# Shaping an antibody Fv against a DUF1801 protein

The target is a DUF1801 domain-containing protein from Chloroflexota, and the sequence used may be just one domain of it. The site combines a short loop, Asp75 to Ser78, with neighbouring helices. These carry Pro79, Gln80 and Lys83, and an acid-rich stretch from Glu99 to Glu117.

Target sequence: MTEARLEATFQALRELLVPFVSQLELEADDAAEYSLDTPHIQSNRKRLFFGAVRQASRYVSYHLMPVYTDPDLLDGISPQLRKRMQGKSCFNLREPDRELIDELRELTASAFERYREKGYLEPRPLT

Starting Fv: VH: QVQLQQSRAELARPGASVKMSCKASGYSFTRYNLQWVKQRPGQALEWIGYINPYSGTSKNNQKFKDKATLTADKSSSTAYMQLSSLTSDDSAVYYCARFLYASDYWGQGTTLTVSS VL: DIVLTQSPAILSVTPGDSVSLSCRASQSTYVLLHWYQQRSHESPRLLITYNAQLQSGIPSRFSGNGSGTDFTLNINSVETEDFGMYFCQQRRNNALTFGGGTKLEIK

Structure prediction before any mutation:
């Protein structure tokens, strides 16, 4: 059943973000969306987005903002994962493919650490 | 049964070039990057770079940027590495490998000897 | 680049001993550290991913722990087949790096 497959995909992708929630700001947590911002306040006074998983009608989208700001994070991802990209920071999946989920787990951890290095886990500019 | 079969041992003179191969079987060649790794006798493993066999693009470790050229032929499911301007420091075993979170596959290695 | 420093360089033990091998990263790798075994004249073999996840077919006497910059591979009750080289690997910052290795040898 496509609906059950999409629900399993959503849960698998959501679990990639859950380990980081204690260091980030939870913005949505429901059956169709799990979304995390950083505590960093940008010059436009909005929190900097980190990542989200969103259920659509025919796929689940996985959003990871650090790969948009630092595209070199995408170096070395597999051709099969790259084919799932839409735009510069979104990955669309229709089923919980173990290999793609494992790659996204690695990418998510790298993306989080890149934001930590840039100081984006701090709520306000330090000076 | 994923297999990465590497070409036979090479003997070369300083200043020459060699091209070694890694033939893949048992999986869809274009769905995964193929990695290259160097190991001199008794020393650590060094990552050389990878080739994306779908697009033909590659990335090298900066140390090997001018040393190694990585290519792939989709029709034969074979990746190639060319080493140029050989010196004795290039004498090593060279592995091709497919790295993925849940599974690794390694070739048997190709030994390159650069005679003095 | 992240430098991985392994210690000790050589560890001499008797079968049945339990040992710990250390890998220290120059920068945080979070939990993105992998462990490899290489027996003499063989290709490397993946033992543990993500610091702690044991690969299929690897005996349960192998385990990993640590995070950030300090990681440990544990071998509980070393068997004769365990002698060889052990390497850590990381993939942060769009590059793969390996540690210098620890040789596990019979005393």
């Amino acid at each position: 059943m496509t609906e059950a497959r999409l629900e399993a995909t959503f849960q698998a992708l959501r679990e990639l973000l859950v380990p980081f929630v204690s260091q980030l700001e939870l913005e949505a947590d429901d059956a169709a969306e799990y979304s995390l911002d950083t505590p960093h306040i940008q010059s436009n006074r909005k929190r900097l987005f980190f990542g989200a998983v969103r259920q659509a009608s025919r796929y689940v989208s996985y959003h990871l903002m650090p790969v948009y700001t630092d595209p070199d994070l995408l170096d070395g991802i597999s051709p099969q994962l790259r084919k799932r990209m839409q735009g510069k920071s979104c990955f669309n999946l229709r089923e919980p493919d173990r290999e793609l989920i494992d790659e996204l787990r690695e990418l998510t951890a790298s993306a989080f650490e890149r934001y930590r290095e840039k100081g984006y886990l701090e709520p306000r500019p330090l000076t | 049964q994923v297999q990465l079969q590497q070409s036979r041992a090479e003997l070369a003179r300083p200043g020459a070039s060699v091209k070694m191969s890694c033939k893949a079987s048992g999986y869809s060649f274009t769905r995964y990057n193929l990695q290259w790794v160097k190991q001199r006798p008794g020393q650590a493993l060094e990552w050389i770079g990878y080739i994306n066999p779908y697009s033909g693009t590659s990335k090298n470790n900066q140390k090997f940027k001018d040393k190694a050229t990585l290519t792939a032929d989709k029709s034969s499911s074979t990746a190639y590495m060319q080493l140029s301007s050989l010196t004795s420091d290039d004498s090593a075993v060279y592995y091709c490998a497919r790295f993925l979170y849940a599974s690794d596959y390694w070739g048997q290695g190709t030994t390159l000897t650069v005679s003095s | 680049d992240i430098v991985l420093t392994q210690s000790p360089a050589i560890l001499s033990v008797t079968p049945g001993d339990s040992v710990s091998l250390s890998c220290r990263a120059s920068q945080s790798t979070y939990v993105l550290l992998h462990w490899y075994q290489q027996r003499s004249h063989e290709s490397p073999r993946l033992l543990i991913t993500y610091n702690a996840q044991l690969q299929s077919g690897i005996p349960s006497r192998f385990s990993g722990n640590g995070s950030g910059t300090d990681f440990t591979l544990n071998i509980n009750s070393v068997e004769t087949e365990d002698f060889g080289m052990y390497f850590c690997q990381q993939r942060r910052n769009n590059a793969l790096t390996f540690g210098g290795g620890t040789k596990l040898e019979i005393k």

Binder residues are marked HC (heavy chain) or LC (light chain), and unmarked residues belong to the target. Numbering is sequential along each chain and follows no antibody scheme. All structures and binding outcomes here are computed predictions, not observations. Each round alters the running best, initially the starting Fv.

## Round 1

How does HC Leu34→Met + LC Tyr30→Arg alter recognition of the target? Predicted recognition worsens sharply, and neither change is kept.

LC Tyr30, in CDR-L1, rests against Phe20 and Ala109, while HC Leu34 has no stable contact. Arginine may suit that nonpolar patch poorly, but the variant cannot be placed reliably, so the cause is uncertain.

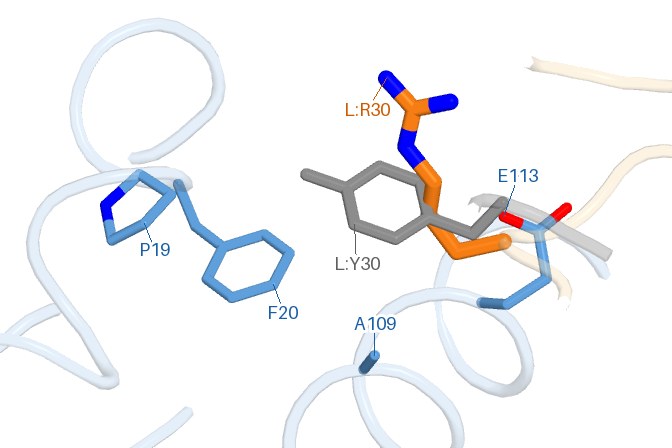
LC Tyr30→Arg is overlaid on the earlier pose near Phe20 and Ala109, with the old side chain gray, the new one orange and target residues blue. Only one of the repeated predictions is pictured each time, with dashes for its possible hydrogen bonds; the discussion ignores those that don't recur across predictions.

## Round 2

Does HC Lys59→Arg + LC Arg91→His + LC Asn94→His outperform the running best? No, it is predicted to bind far worse and is dropped.

HC Lys59 forms a salt bridge with Asp75, LC Asn94 lies against the same residue, and LC Arg91 grazes Glu106. Bulkier groups around Asp75 could crowd the loop, though no trustworthy pose emerges to test this.

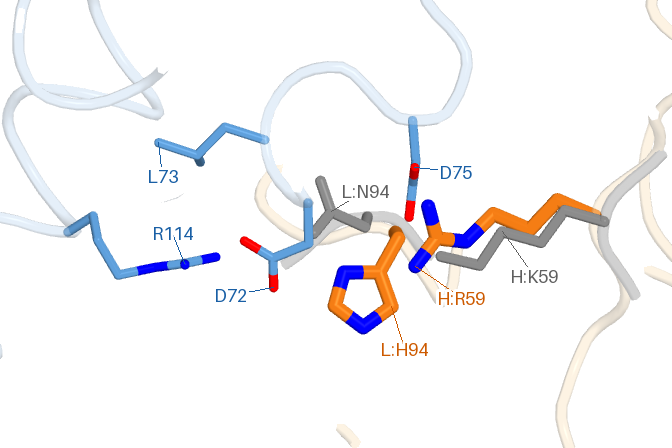
LC Asn94→His and HC Lys59→Arg are overlaid on the earlier pose near Leu73 and Asp75.

## Round 3

Does HC Leu100→Arg + LC Arg92→Lys raise, lower or preserve binding? It lowers predicted binding greatly, so the running best stands.

HC Leu100, in CDR-H3, nestles against Glu99 and Glu103. LC Arg92 leans on Glu113 and pairs with Glu117. Positive side chains look natural among these acids, yet the variant has no dependable pose. Matching charge is apparently not enough.

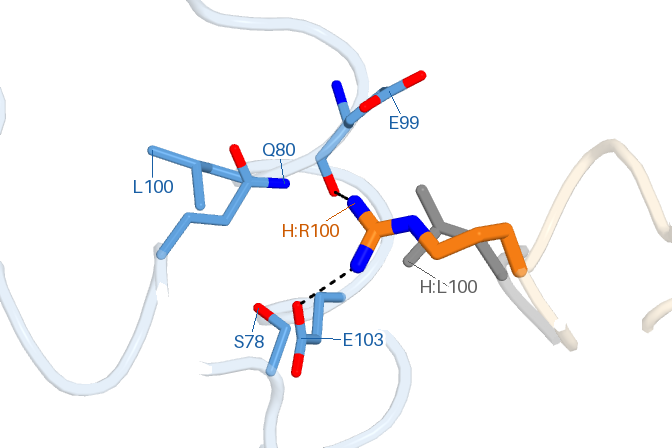
HC Leu100→Arg is shown with Gln80, Glu99 and Glu103.

## Round 4

What happens to binding with HC Tyr101→Ala + LC Thr29→Ile + LC Tyr30→Ser? It is predicted to improve, and this variant becomes the running best.

HC Tyr101 touches Asp102 and hydrogen-bonds to Arg105, whereas alanine keeps only the Asp102 contact. LC Ser30 sits against Glu113 instead of Phe20 and Ala109. LC position 29 makes no lasting contact before or after.

Elsewhere, LC Ser28 gains a hydrogen bond to Glu113, LC Tyr50 gains one to Glu106, and LC Arg92 meets Ser110. Removing the bulky rings may let the light chain settle better on the helix, but no single change can take the credit.

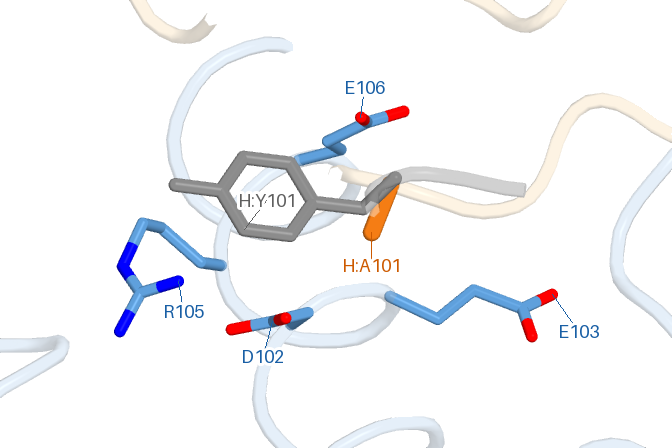
HC Tyr101→Ala is shown with Asp102, Arg105 and Glu106.

## Round 5

How does predicted affinity respond to HC Thr30→Ser + HC Tyr32→Trp + HC Asn52→Leu? It falls steeply, and the changes are discarded.

HC Tyr32 lies against Gln80 and Glu99 and hydrogen-bonds to the latter. HC Thr30 and HC Asn52 only brush Pro79. Tryptophan's larger ring may fit badly here, but with the variant's position unresolved, any of the changes could be responsible.

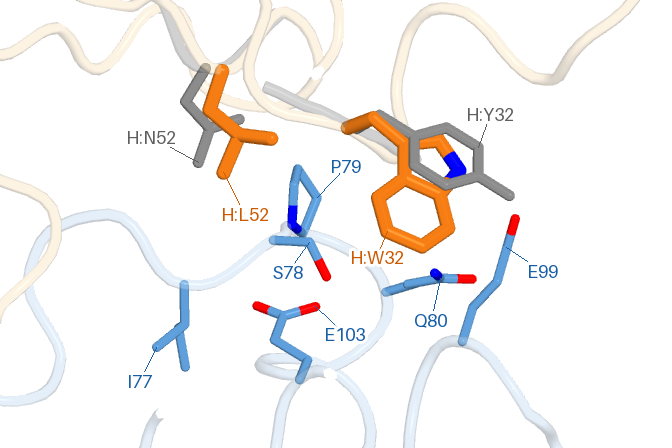
HC Tyr32→Trp and HC Asn52→Leu are overlaid on the earlier pose near Pro79, Gln80 and Glu99.

## Round 6

Does the HC Arg31→Lys + HC Asn33→His + HC Ser103→Thr variant hold the target more tightly? Seemingly not. Its predicted grip loosens greatly, and it is set aside.

HC Arg31 contacts Gln80, partly through a backbone hydrogen bond, and HC Ser103 skims Glu99. HC Asn33 hydrogen-bonds to the backbone of Gly76 and Ile77. Such bonds need precise geometry that a histidine ring might not supply, although there is no reliable pose to confirm it.

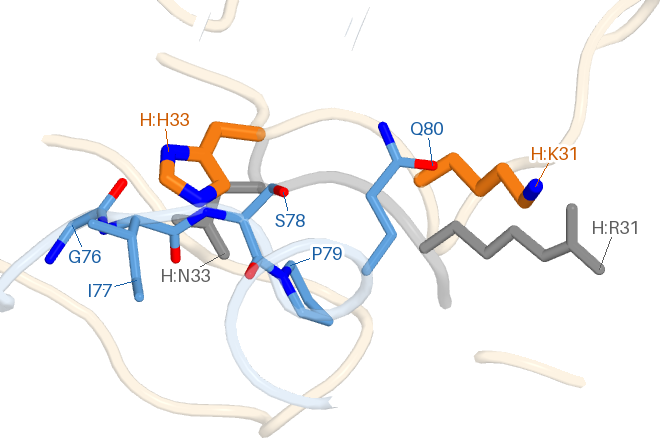
HC Arg31→Lys and HC Asn33→His are overlaid on the earlier pose near Gly76, Ile77 and Gln80.

## Round 7

How does LC Asn94→Gly alter the way the binder recognises the target? Predicted recognition improves, and the glycine is carried forward.

In the running best, this CDR-L3 asparagine hydrogen-bonds to the Asp75 backbone and touches Gly76. Glycine instead bonds to Asp75 backbone to backbone. HC Asn52 gains contact with Pro79, while LC Asn93 loses a backbone hydrogen bond to Ser110.

The gain belongs to this change alone. Glycine's small size and flexibility probably let the loops approach closely, which also fits the poor showing of the histidine variant in round 2.

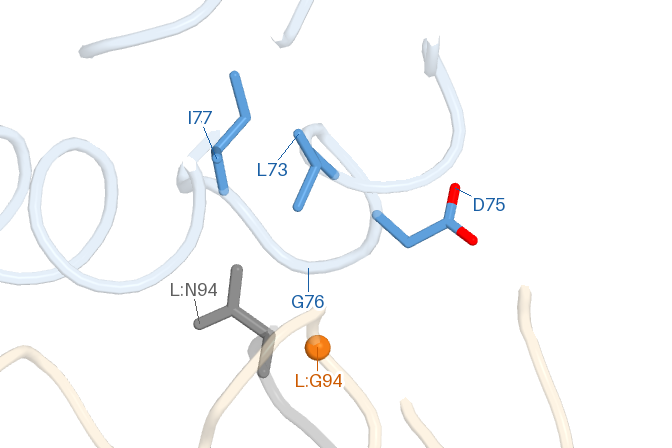
LC Asn94→Gly is shown with Asp75 and Gly76.

## Round 8

Is it fair to say that HC Arg31→Asp + LC Val31→Phe outperforms the running best? Yes, it does in the prediction, and both changes are kept.

HC Asp31 gives up one of arginine's hydrogen bonds to Gln80, but keeps the backbone bond and packing there and adds a salt bridge with Lys83. LC Val31 has no stable contact, whereas phenylalanine reaches Arg105 and Ala109. The contact between HC Asn52 and Pro79 fades.

An acid suits this locally basic corner, and a ring can cover alanine and the nonpolar stem of arginine. Either or both may explain the gain.

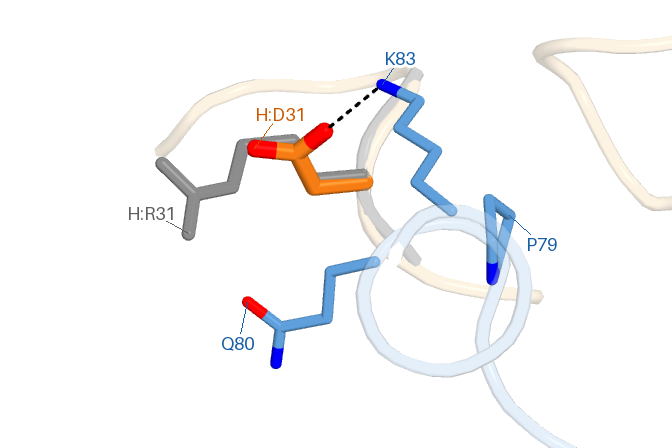
HC Arg31→Asp is shown with Pro79, Gln80 and Lys83.

## Round 9

Is binding raised, lowered or preserved by HC Tyr54→His + LC Arg91→Leu? Predicted binding is lowered, and the running best stays.

HC Tyr54, in CDR-H2, covers Pro79 and Lys83, but the smaller histidine reaches only Pro79. LC Leu91 just grazes Glu106 and Ser110. New contacts join HC Ala101 to Glu106, LC Gln27 to Glu117 and LC Asn93 to Leu73, and LC Arg92 is no longer near the like-charged Arg114. Lost cover over Lys83 may outweigh these gains, though LC Leu91 could also contribute.

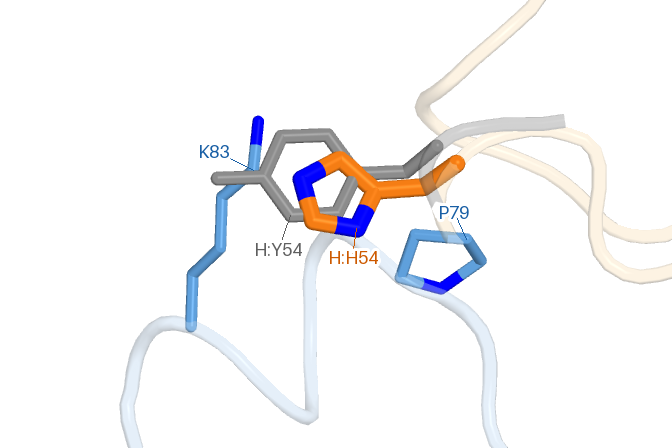
HC Tyr54→His is shown with Pro79 and Lys83.

## Round 10

What happens if we go with LC Ala52→Ser + LC Arg91→Lys? Predicted binding is roughly unchanged, so neither is adopted.

LC position 52 makes no steady contact with either side chain. LC Lys91 turns arginine's marginal contact with Glu106 into a salt bridge, but LC Arg92 loses touch with Ser110. The gain and loss may cancel.

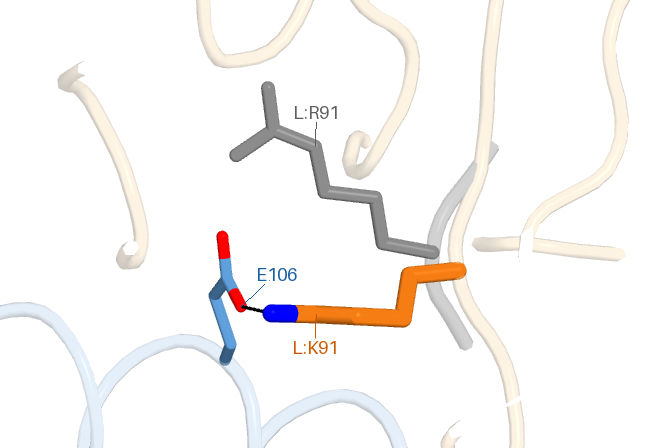
LC Arg91→Lys is shown with Glu106.

## Round 11

What change in predicted affinity follows HC Tyr50→Lys + LC Arg92→Leu? It drops a long way, and the running best is retained.

HC Lys50 reproduces tyrosine's packing and hydrogen bond at Gly76. LC Leu92 touches Ser110 and Glu113 and removes a positive charge near Arg114, but it cannot form the salt bridge with Glu117. HC Lys59 also loses its bridge to Asp75, and HC Tyr54 slips off Lys83.

New contacts from HC Asn52 to Pro79, HC Ala102 to Arg98 and HC Ser103 to Glu99 do not compensate. The lost salt bridges are a plausible cause, though the changes cannot be judged separately.

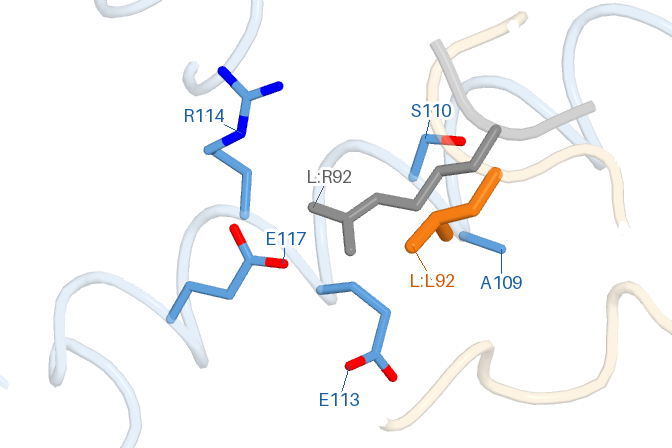
LC Arg92→Leu is shown with Ser110, Glu113, Arg114 and Glu117.

## Round 12

Does LC Asn51→Ala + LC Arg91→Lys give a tighter hold on the target? Seemingly not. The modelled grip stays similar, and the pair is left behind.

LC position 51 has no lasting contact before or after. LC Lys91 again bridges to Glu106 as LC Arg92 leaves Ser110, and LC Asn93 now meets Leu73.

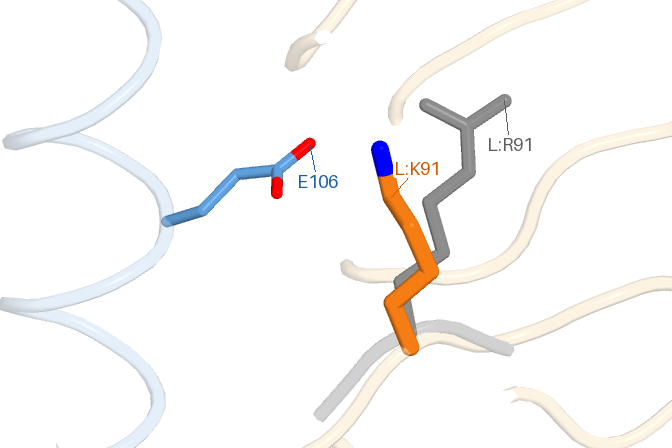
LC Arg91→Lys is shown beside Glu106.

## Round 13

How is recognition affected by HC Tyr32→Leu + HC Leu100→Tyr? Predicted recognition is about the same, and the running best remains.

HC Leu32 still touches Gln80 but loses tyrosine's packing and hydrogen bond at Glu99. HC Tyr100 keeps leucine's contacts with Glu99 and Glu103, reaches Ser78, and hydrogen-bonds to Gln80 and Glu103. The new tyrosine may make up for the one removed from the same patch.

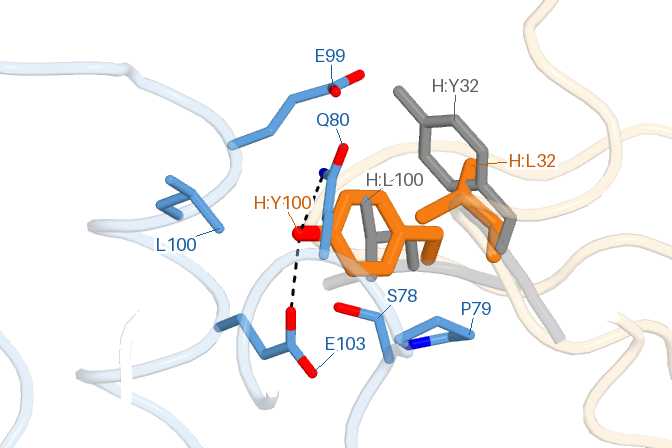
HC Leu100→Tyr and HC Tyr32→Leu are shown with Ser78, Gln80, Glu99 and Glu103.

## Round 14

Does LC Arg91→Lys by itself outperform the running best? No, predicted performance is on par, and arginine stays.

The Glu106 salt bridge appears again, LC Asn93 meets Leu73, and LC Arg92 loses Ser110. This isolates the lysine and shows that an added salt bridge need not help, perhaps because charged groups must give up water to pair.

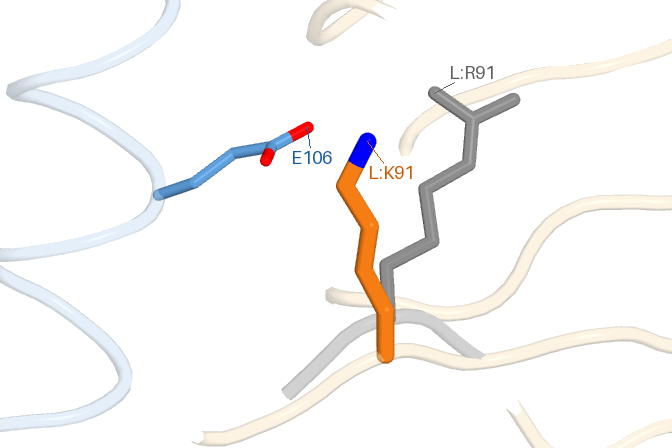
The single change LC Arg91→Lys is shown with Glu106.

## Round 15

Does LC Leu96→Ile raise, lower or preserve binding? It preserves predicted binding and is not taken up.

Neither side chain at this CDR-L3 position makes stable contact with the target. They share size and nonpolar character, so the interface probably notices little.

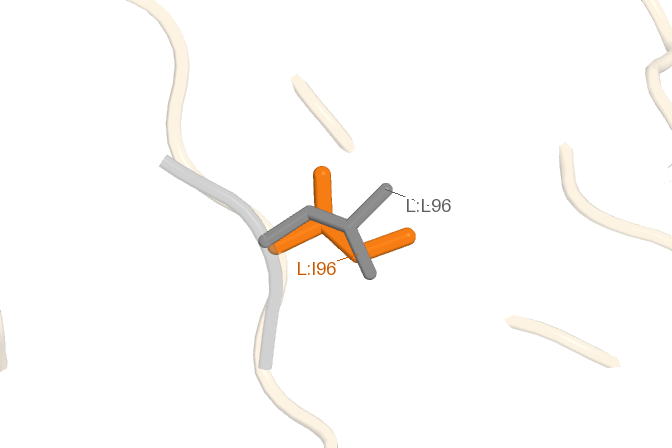
LC Leu96→Ile is shown with no target residue close enough to draw.

## Round 16

What happens to binding with HC Asn52→Met + LC Tyr50→Lys + LC Gln53→Glu? It is predicted to get much weaker, and the changes are rejected.

LC Tyr50, in CDR-L2, lies across Arg105 and Glu106 and hydrogen-bonds to the latter. LC Gln53 only brushes Arg105, as HC Asn52 does Pro79. Lysine would remove the ring and bring positive charge near Arg105, but without a credible pose this explanation is tentative.

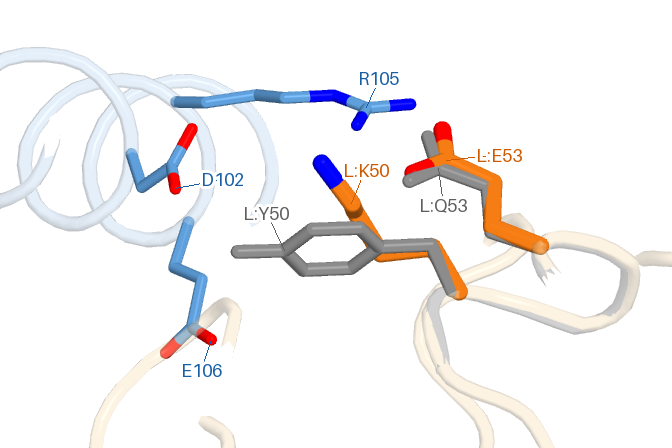
LC Tyr50→Lys and LC Gln53→Glu are overlaid on the earlier pose near Asp102, Arg105 and Glu106.

## The resulting design

The overall best comes from round 8. It carries HC Arg31→Asp + HC Tyr101→Ala + LC Thr29→Ile + LC Tyr30→Ser + LC Val31→Phe + LC Asn94→Gly. It is predicted to bind far better than the starting Fv, with a confidently modelled interface.

Final Fv: VH: QVQLQQSRAELARPGASVKMSCKASGYSFTDYNLQWVKQRPGQALEWIGYINPYSGTSKNNQKFKDKATLTADKSSSTAYMQLSSLTSDDSAVYYCARFLAASDYWGQGTTLTVSS VL: DIVLTQSPAILSVTPGDSVSLSCRASQSISFLLHWYQQRSHESPRLLITYNAQLQSGIPSRFSGNGSGTDFTLNINSVETEDFGMYFCQQRRNGALTFGGGTKLEIK

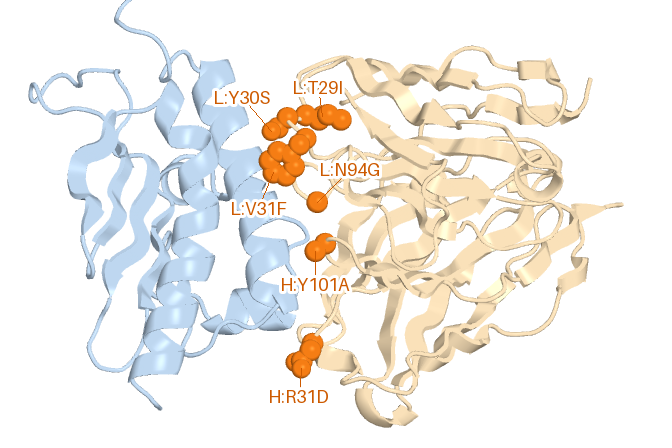
The final complex is shown with the target pale blue, the binder pale orange and side chains that differ from the start as orange spheres.

## What this target wants

Along the Asp75 loop, the predictions favor close backbone recognition by HC Asn33 and HC Tyr50, a positive HC Lys59 opposite Asp75, and glycine at LC 94. Beside Lys83, they favor an acid at HC 31 and a broad ring at HC 54. HC Tyr32 and HC Leu100 cover the Glu99 patch, where HC Arg98 adds a salt bridge, and exchanging the tyrosine and leucine is tolerated.

Along the acid-rich helix, the predictions favor rings at LC 31 and LC 50 around Arg105, and nonpolar LC Leu32 against Glu106 and Ala109. They also favor small residues at HC 101 and LC 30, serine at LC 28 for Glu113, and LC Arg92 reaching Glu117.

Avoid crowding the loop, giving up its hydrogen bonds or the Asp75 and Glu117 salt bridges, and adding positive charge simply because the site is acidic. Most of these preferences come from grouped changes, and glycine at LC 94 is the only predicted gain shown in isolation.